User: A loop lysine stands out on my target, the CdiI immunity protein domain-containing protein from Acinetobacter: my starting nanobody is modelled holding it by both backbone and side chain.

Target: MGIAIIIYNKQDDIKSFYLGSFSAFFSQINGAKLENMPVFRDLIDNSNNENDFFIENIDLIKFIDEITQLLESYDSIYLSENLRLSLQDFLLFVNGKILDEYKLLIS

Nanobody: QVQLQESGGGLVQAGGSLRLSCAASGSDIGYNIVTWYRQAPGKQREWVATMLKSGYKLYASSVEGRFTLSRDNAKNTVYLQMNSLKPEDTAVYYCNLQEGNDEYWGQGTQVTVSS

Backbone model:
């Protein structure tokens, strides 16, 4: 079962970014030591429910900051190339957007 | 190979209803993200509605309250029920299926709403 970032503005825009299979994603994230990353920690805390995994109303600004820190840290070695590319593509998509207009969920 | 077949388009008067279908083969819609887009002549393709793997449904504000997504996993089909249609809903409607990093598109079905 796969997991993705879904980001949308109800007026005109939706995009999804594939993060890999549920098990592969969480094995990579659990391998990284995610200090002071409350959004990632919340994802991990909810990872016991693979078939119904659904986290909405994610703080977009915090998540962008956490992804940026992760990609720049030594812990990025735990991320596959595909996951790094997807997270980078997400950061490129949000760059220059009026973030207050967007909602974010992960499912 | 994954294929999507849209159907259910046609000509309808304003205020009428249509039900679009997106039937998939080669992939299970119950494990993938299915999105409806539409494109009117001379305009950019615009998002309409998205069915998530969980069954959670997202709608663009222009259609919320009038359009409803549903799916039938046994028939491997996603439906878009379009009520209270307006001339502004006139477009070719496209079904998109995202399976991991891969996207698949149908050929589209024309919806024409006359006043």
């Amino acid at each position: 079962m796969g997991i993705a970032i879904i980001i949308y503005n109800k007026q005109d825009d939706i995009k999804s970014f594939y993060l890999g299979s549920f098990s592969a994603f969480f094995s990579q994230i659990n391998g990284a030591k995610l200090e002071n990353m409350p959004v990632f920690r919340d994802l991990i805390d909810n990872s016991n429910n693979e078939n119904d995994f659904f986290i909405e109303n994610i703080d977009l600004i915090k998540f962008i900051d956490e992804i940026t820190q992760l990609l720049e840290s030594y812990d990025s070695i735990y991320l596959s190339e595909n996951l790094r590319l997807s997270l980078q593509d997400f950061l490129l998509f949000v760059n220059g957007k009026i973030l207050d207009e967007y909602k974010l969920l992960i499912s | 190979q994954v294929q999507l077949q849209e159907s259910g388009g046609g000509l309808v008067q304003a205020g009428g209803s249509l039900r679009l279908s997106c039937a998939a083969s080669g992939s299970d819609i119950g494990y993938n993200i299915v999105t409806w887009y539409r494109q009117a002549p001379g305009k950019q393709r615009e998002w309409v509605a998205t069915m998530l793997k969980s069954g959670y449904k997202l709608y663009a504000s222009s259609v919320e309250g009038r359009f409803t997504l549903s799916r039938d996993n046994a028939k491997n089909t996603v439906y878009l029920q379009m009520n209270s249609l307006k001339p502004e809903d006139t477009a070719v409607y496209y079904c998109n299926l995202q399976e991991g990093n891969d996207e698949y598109w149908g050929q589209g079905t024309q919806v024409t709403v006359s006043s």

Model: That is target Lys10, which hydrogen-bonds to binder Ser61 and forms a salt bridge with binder Glu64. Most other contacts fall on the target's strands. Numbering runs sequentially along each chain, without an antibody scheme. However plausible, the structures and binding effects here are computed, not measured.

User: Call the best design so far the incumbent. Binder Gly100, in CDR3, grazes target Tyr18. Where does the Gly100Val variant land relative to the starting incumbent?

Model: Below it in predicted binding. No reliable pose emerges. A branched side chain may crowd this spot or restrict the loop.

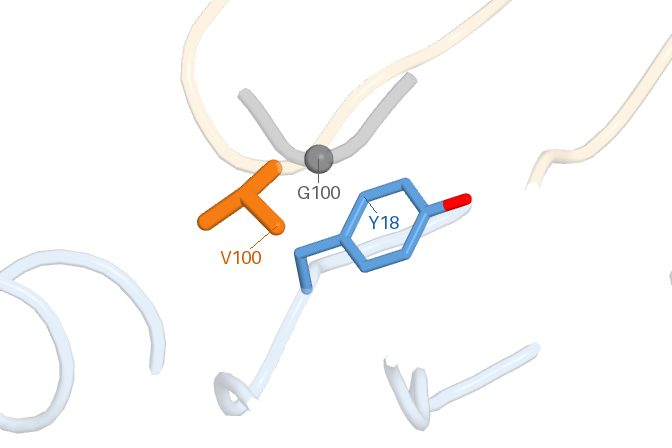
Gly100Val beside target Tyr18, with the old side chain gray, the new one orange and the target blue. These views use one predicted model apiece and draw its polar contacts as dashes; the description keeps to bonds found in a majority of the models.

User: Binder Leu58, in CDR2, rests against target Tyr8. What happens to binding in the Leu58Tyr variant?

Model: It is predicted to fall sharply. The nanobody cannot be placed with confidence, perhaps because a larger, more polar ring fits poorly where leucine sits.

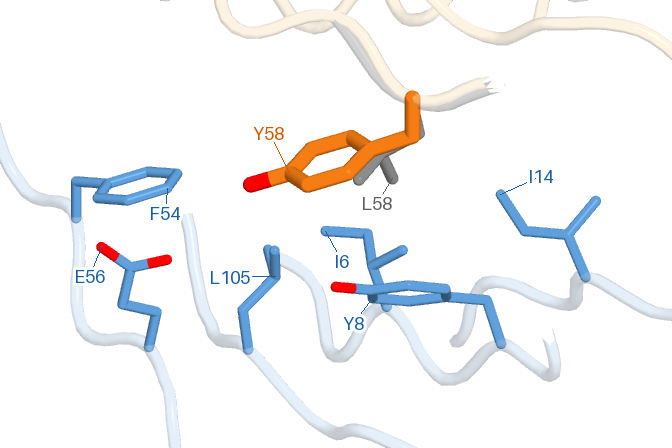
Leu58Tyr overlaid on the earlier pose, near target Ile6, Tyr8 and Ile14.

User: Binder Tyr56, in CDR2, contacts target Phe54 and Leu105 and hydrogen-bonds to target Glu56. Does Tyr56Gln, together with Leu58Ala and Gly100Leu, sacrifice binding strength?

Model: Yes, a great deal of predicted strength is lost, and the pose is uncertain. Removing hydrophobic surface from CDR2 could be responsible, but the three effects cannot be separated.

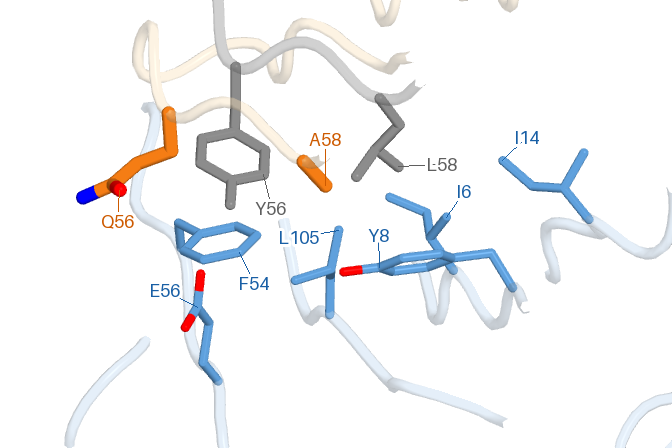
Tyr56Gln and Leu58Ala near target Tyr8, Phe54, Glu56 and Leu105.

User: Binder Ile33, in CDR1, brushes target Ala4 and Ser16, while Gln98, in CDR3, hydrogen-bonds to that serine. Is binding diminished with Ile33Ser and Gln98Tyr?

Model: Yes, modelled binding is greatly diminished. There is no dependable structure to inspect, though losing either the nonpolar side chain or the hydrogen bond might matter.

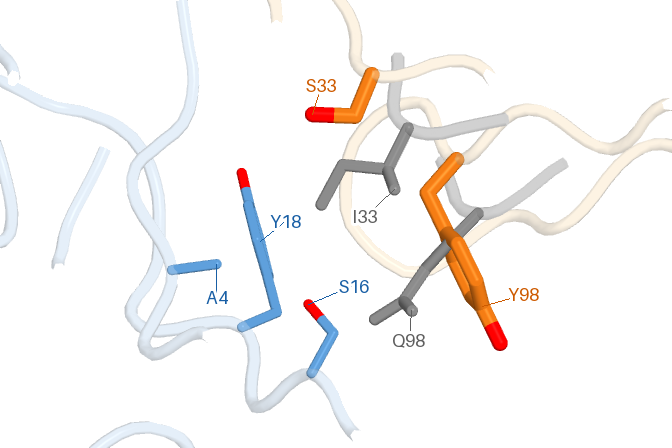
Gln98Tyr and Ile33Ser with target Ala4, Ser16 and Tyr18.

User: Binder Lys53, in CDR2, hydrogen-bonds to the backbone of target Gly2, and Asn101, in CDR3, lies against target Tyr18. I only have budget for variants that improve binding. Does Lys53Gln with Gly100Ser and Asn101Tyr qualify?

Model: It qualifies; predicted binding goes up, making this the incumbent. Gln53 bonds to the backbones of target Gly2 and Ser107. Ser100 settles against target Tyr18, and Tyr101 spans target Tyr18 and Asn82. Broader packing and the added hydrogen bond may both help, so no single substitution earns the credit.

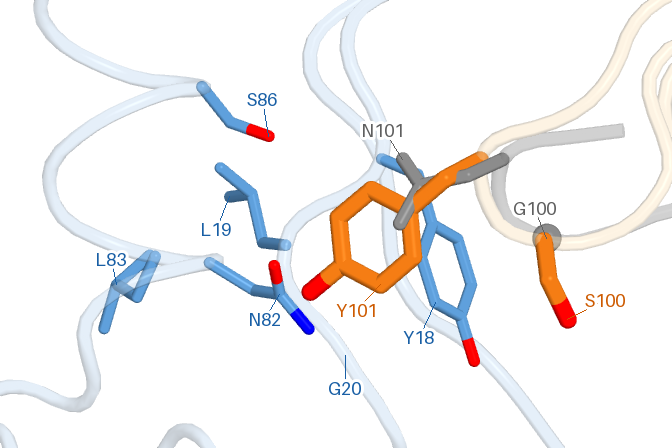
Asn101Tyr and Gly100Ser near target Tyr18, Gly20 and Asn82.

User: Binder Tyr31, in CDR1, leans on target Met1, and Gln53 has those backbone bonds. Where does a variant with Tyr31Leu and Gln53Lys land?

Model: Below the incumbent, by prediction. Leu31 finds no lasting contact, while Lys53 keeps both backbone partners. The cost could come from the missing ring or the restored charge.

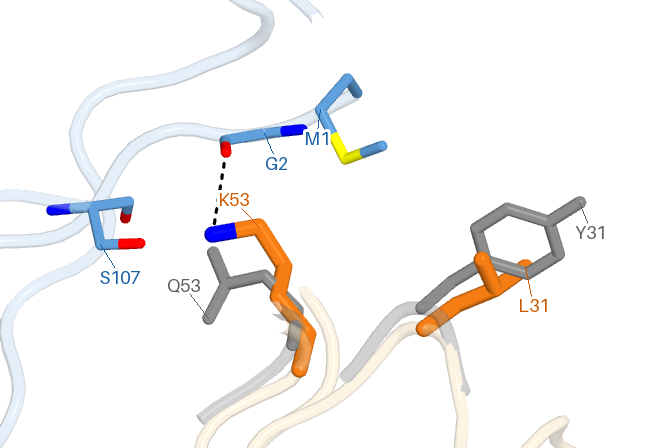
Gln53Lys and Tyr31Leu with target Met1, Gly2 and Ser107.

User: Binder Ile33 now sits against target Ile6, its CDR1 neighbor Thr35 has no stable partner, and Tyr101 covers target Tyr18 and Asn82. What happens with Ile33Thr, Thr35Val and Tyr101Arg?

Model: Binding is expected to drop steeply. No convincing complex appears, possibly because two packing side chains become more polar at once.

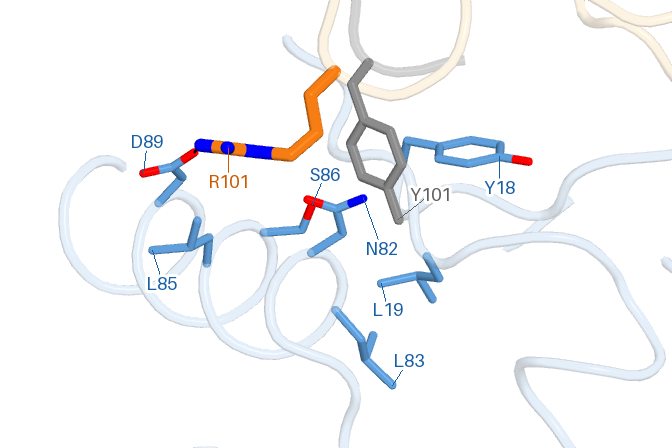
Tyr101Arg near target Tyr18, Asn82, Ser86 and Asp89.

User: Binder Ile29, in CDR1, makes no consistent contact, and Ser54, in CDR2, skims target Phe54 and Ser107. Do Ile29Phe and Ser54Asn sacrifice strength?

Model: No, predicted strength improves, and both carry forward. Phe29 still lacks a partner, Asn54 adds a faint touch on target Phe53, and binder framework Trp47 loses its packing against target Lys10. These contacts do not explain the gain.

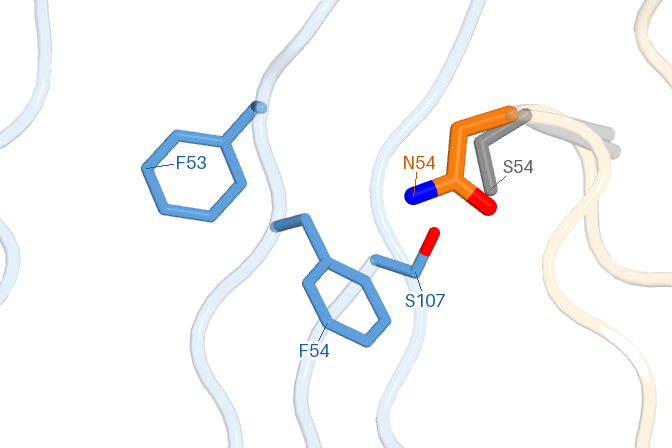
Ser54Asn beside target Phe53, Phe54 and Ser107.

User: Binder Lys57, in CDR2, has no persistent contact with the target. Is binding diminished in the Lys57Glu variant?

Model: No; computed binding is enhanced, and Glu57 joins the incumbent. It has no steady partner either, but binder Trp47 regains target Lys10. The charge reversal may act indirectly, through overall electrostatics or the positioning of CDR2.

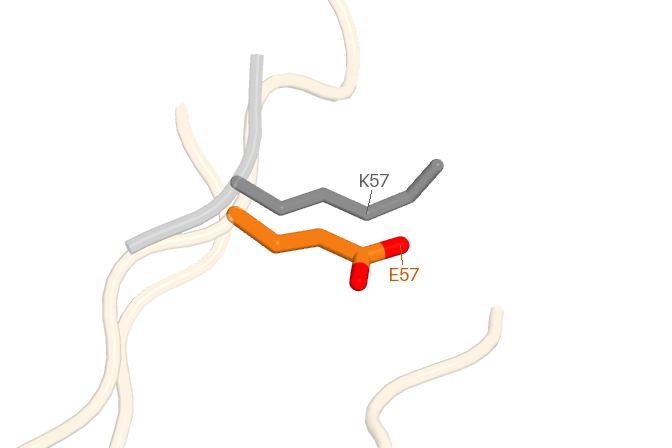
Lys57Glu, with no target residue close enough to draw.

User: Binder Thr35 now grazes target Ile14, and Gln53 bonds to the backbone of target Ser107. Tyr101 supplements its packing with a hydrogen bond to the backbone of target Gly20. Does Thr35Ser with Gln53Tyr and Tyr101Ile qualify for my budget?

Model: It doesn't; predicted binding goes far down. The pose is unresolved, but isoleucine cannot make tyrosine's side-chain hydrogen bond, and a ring at 53 may be too bulky.

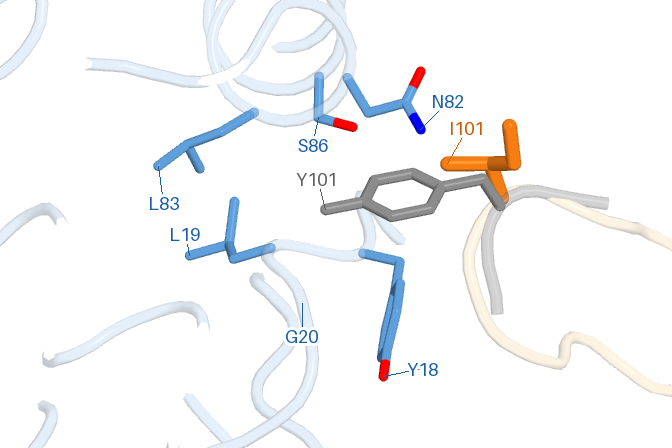
Tyr101Ile near target Tyr18, Gly20 and Asn82.

User: Next to Gln53 and its backbone bond, binder Asn54 lightly touches target Phe54 and Ser107. Where does Gln53Lys with Asn54Thr land?

Model: Below the incumbent in the predictions. Lys53 bonds to the backbone of target Gly2 instead, Thr54 makes only glancing contacts, and binder Ser61 stops packing against target Lys10. Both variants that restore Lys53 lose ground, which suggests a preference for glutamine without isolating it.

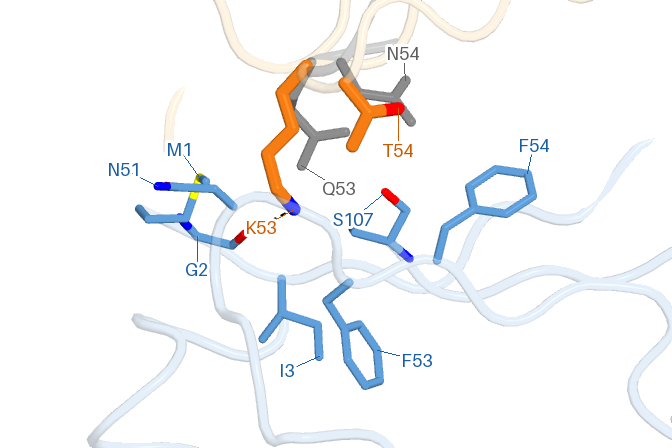
Gln53Lys and Asn54Thr near target Gly2, Asn51, Phe54 and Ser107.

User: Binder Tyr56 rests on target Phe54, with Asn54 and Tyr101 placed as before. What happens with Asn54Asp, Tyr56Arg and Tyr101Trp?

Model: Modelled binding falls a long way. Yet Asp54 keeps its light contacts, Arg56 still meets target Phe54, and Trp101 covers target Tyr18, Leu19, Gly20 and Asn82. The lost Gly20 hydrogen bond or the new charges might outweigh that wider coverage.

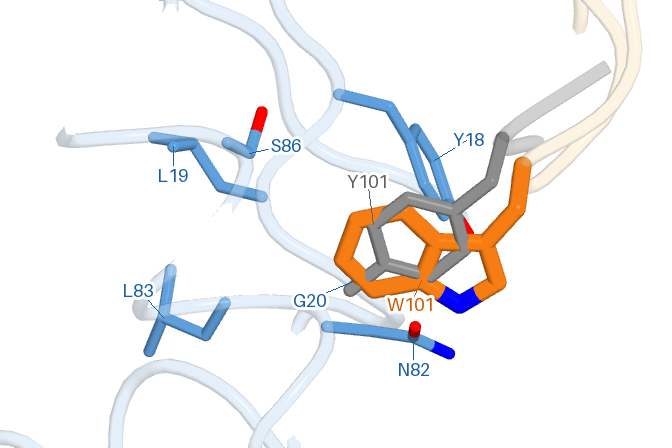
Tyr101Trp with target Tyr18, Leu19, Gly20 and Asn82.

User: Binder Ile33 contacts target Ile6, and Tyr101 engages target Tyr18, Gly20 and Asn82. Do Ile33Asn and Tyr101His sacrifice strength?

Model: Yes, the predicted loss is large. Asn33 only brushes target Ile6 and Ser16, and His101 retains just target Tyr18. A polar amide probably suits Ile6 poorly, and the smaller ring seems to lack tyrosine's reach.

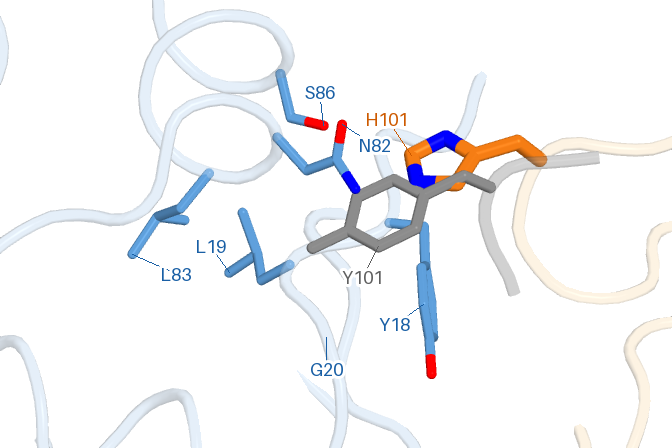
Tyr101His near target Tyr18, Gly20 and Asn82.

User: Binder Thr50, in CDR2, lies against target Ile14. Is binding diminished when Thr50Ser accompanies Gln53Ile and Tyr101Pro, which replace two partners of the target's backbone?

Model: Yes, severely, according to the prediction. No trustworthy pose remains. Neither isoleucine nor proline offers a hydrogen-bonding side chain, and proline may also distort CDR3.

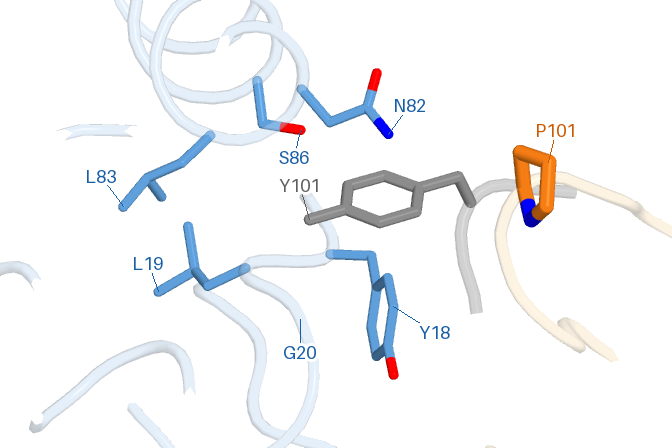
Tyr101Pro near target Tyr18, Gly20 and Asn82.

User: Tyr56Thr alone replaces the binder ring resting on target Phe54. Does it earn a place in my budget?

Model: It doesn't; predicted binding is about flat, so Tyr56 stays. Thr56 still contacts target Phe54, and binder Asn54 now packs there too. A ring appears dispensable at this position.

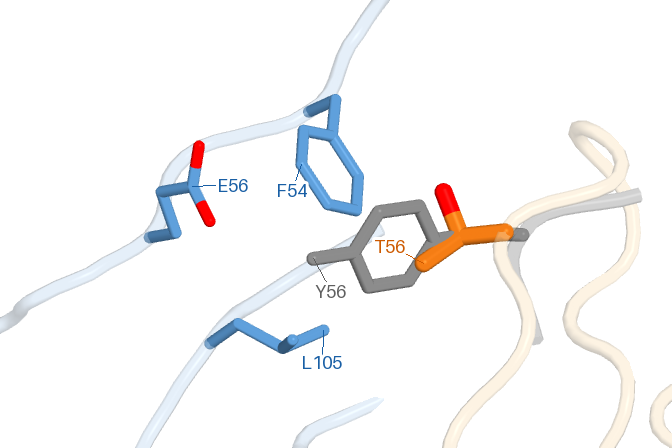
Tyr56Thr with target Phe54, Glu56 and Leu105.

User: Binder Tyr31 has no stable target contact in the incumbent. Where does Tyr31Leu land by itself?

Model: On par in predicted binding, so the incumbent stands. Leu31 is equally unengaged. This hints that Gln53Lys caused the loss when the two were paired, although Tyr31 touched target Met1 in that background.

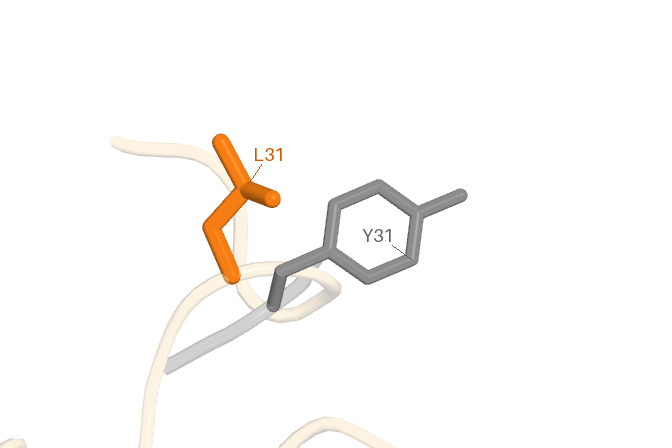
Tyr31Leu, with no target residue near enough to show.

User: Binder Asp28, in CDR1, also lacks a regular partner on the target. What happens to binding with Asp28Ile?

Model: It is predicted to rise, and this variant becomes the incumbent. Ile28 makes no steady contact itself, but binder Tyr31 now lies against target Gly2, Ile3 and Ala4. Replacing the aspartate may let CDR1 settle with that ring on the target's strand.

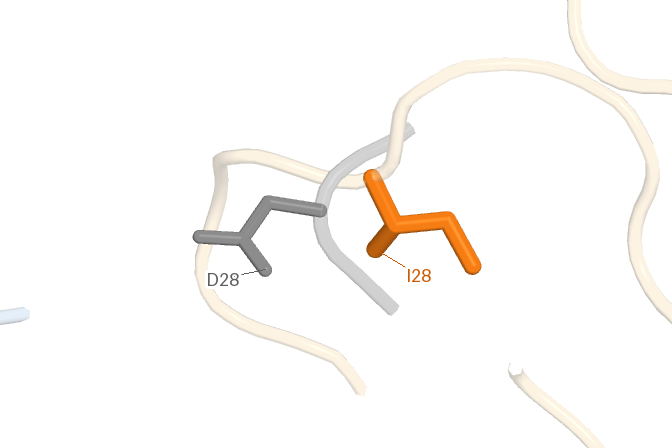
Asp28Ile, with no target residue within drawing range.

User: Which design comes out best overall?

Model: That one, with predicted binding far better than at the start and a confidently modelled interface. It carries Asp28Ile, Ile29Phe, Lys53Gln, Ser54Asn, Lys57Glu, Gly100Ser and Asn101Tyr.

Final sequence: QVQLQESGGGLVQAGGSLRLSCAASGSIFGYNIVTWYRQAPGKQREWVATMLQNGYELYASSVEGRFTLSRDNAKNTVYLQMNSLKPEDTAVYYCNLQESYDEYWGQGTQVTVSS

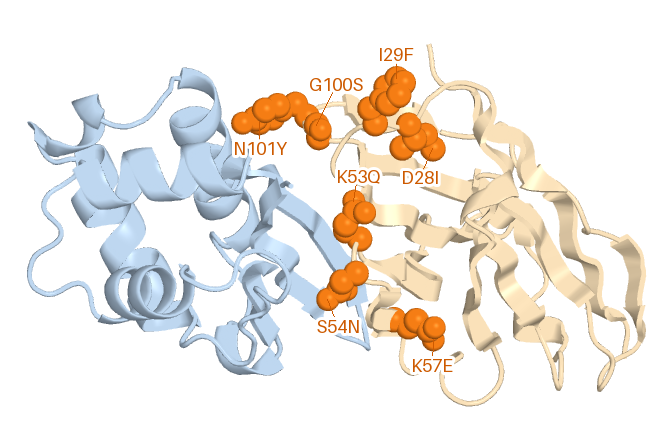
The final complex, with the target pale blue, the binder pale orange and side chains that differ from the start as orange spheres.

User: What does this target want from a binder?

Model: The predictions favor largely nonpolar packing across its strands: binder Ile33 and Leu52 on target Ile6, binder Trp47 and Thr50 on target Ile14, and binder Leu58 on target Tyr8. Binder Ser61 and Glu64 hold target Lys10, while Tyr31 covers the start of the target's chain. At target Tyr18, the favored pair is a small serine at binder position 100 and tyrosine at 101. These arrive together with a neutral hydrogen-bonding glutamine at 53, so their separate contributions are unknown.

Binder position 56 accepts tyrosine or threonine, and positions outside direct contact matter too, with isoleucine favored at 28 and glutamate at 57. The predictions disfavor tyrosine at 58 and valine at 100. On the weaker evidence of combined substitutions, they also disfavor polar residues at 33, lysine at 53 and replacing Tyr101.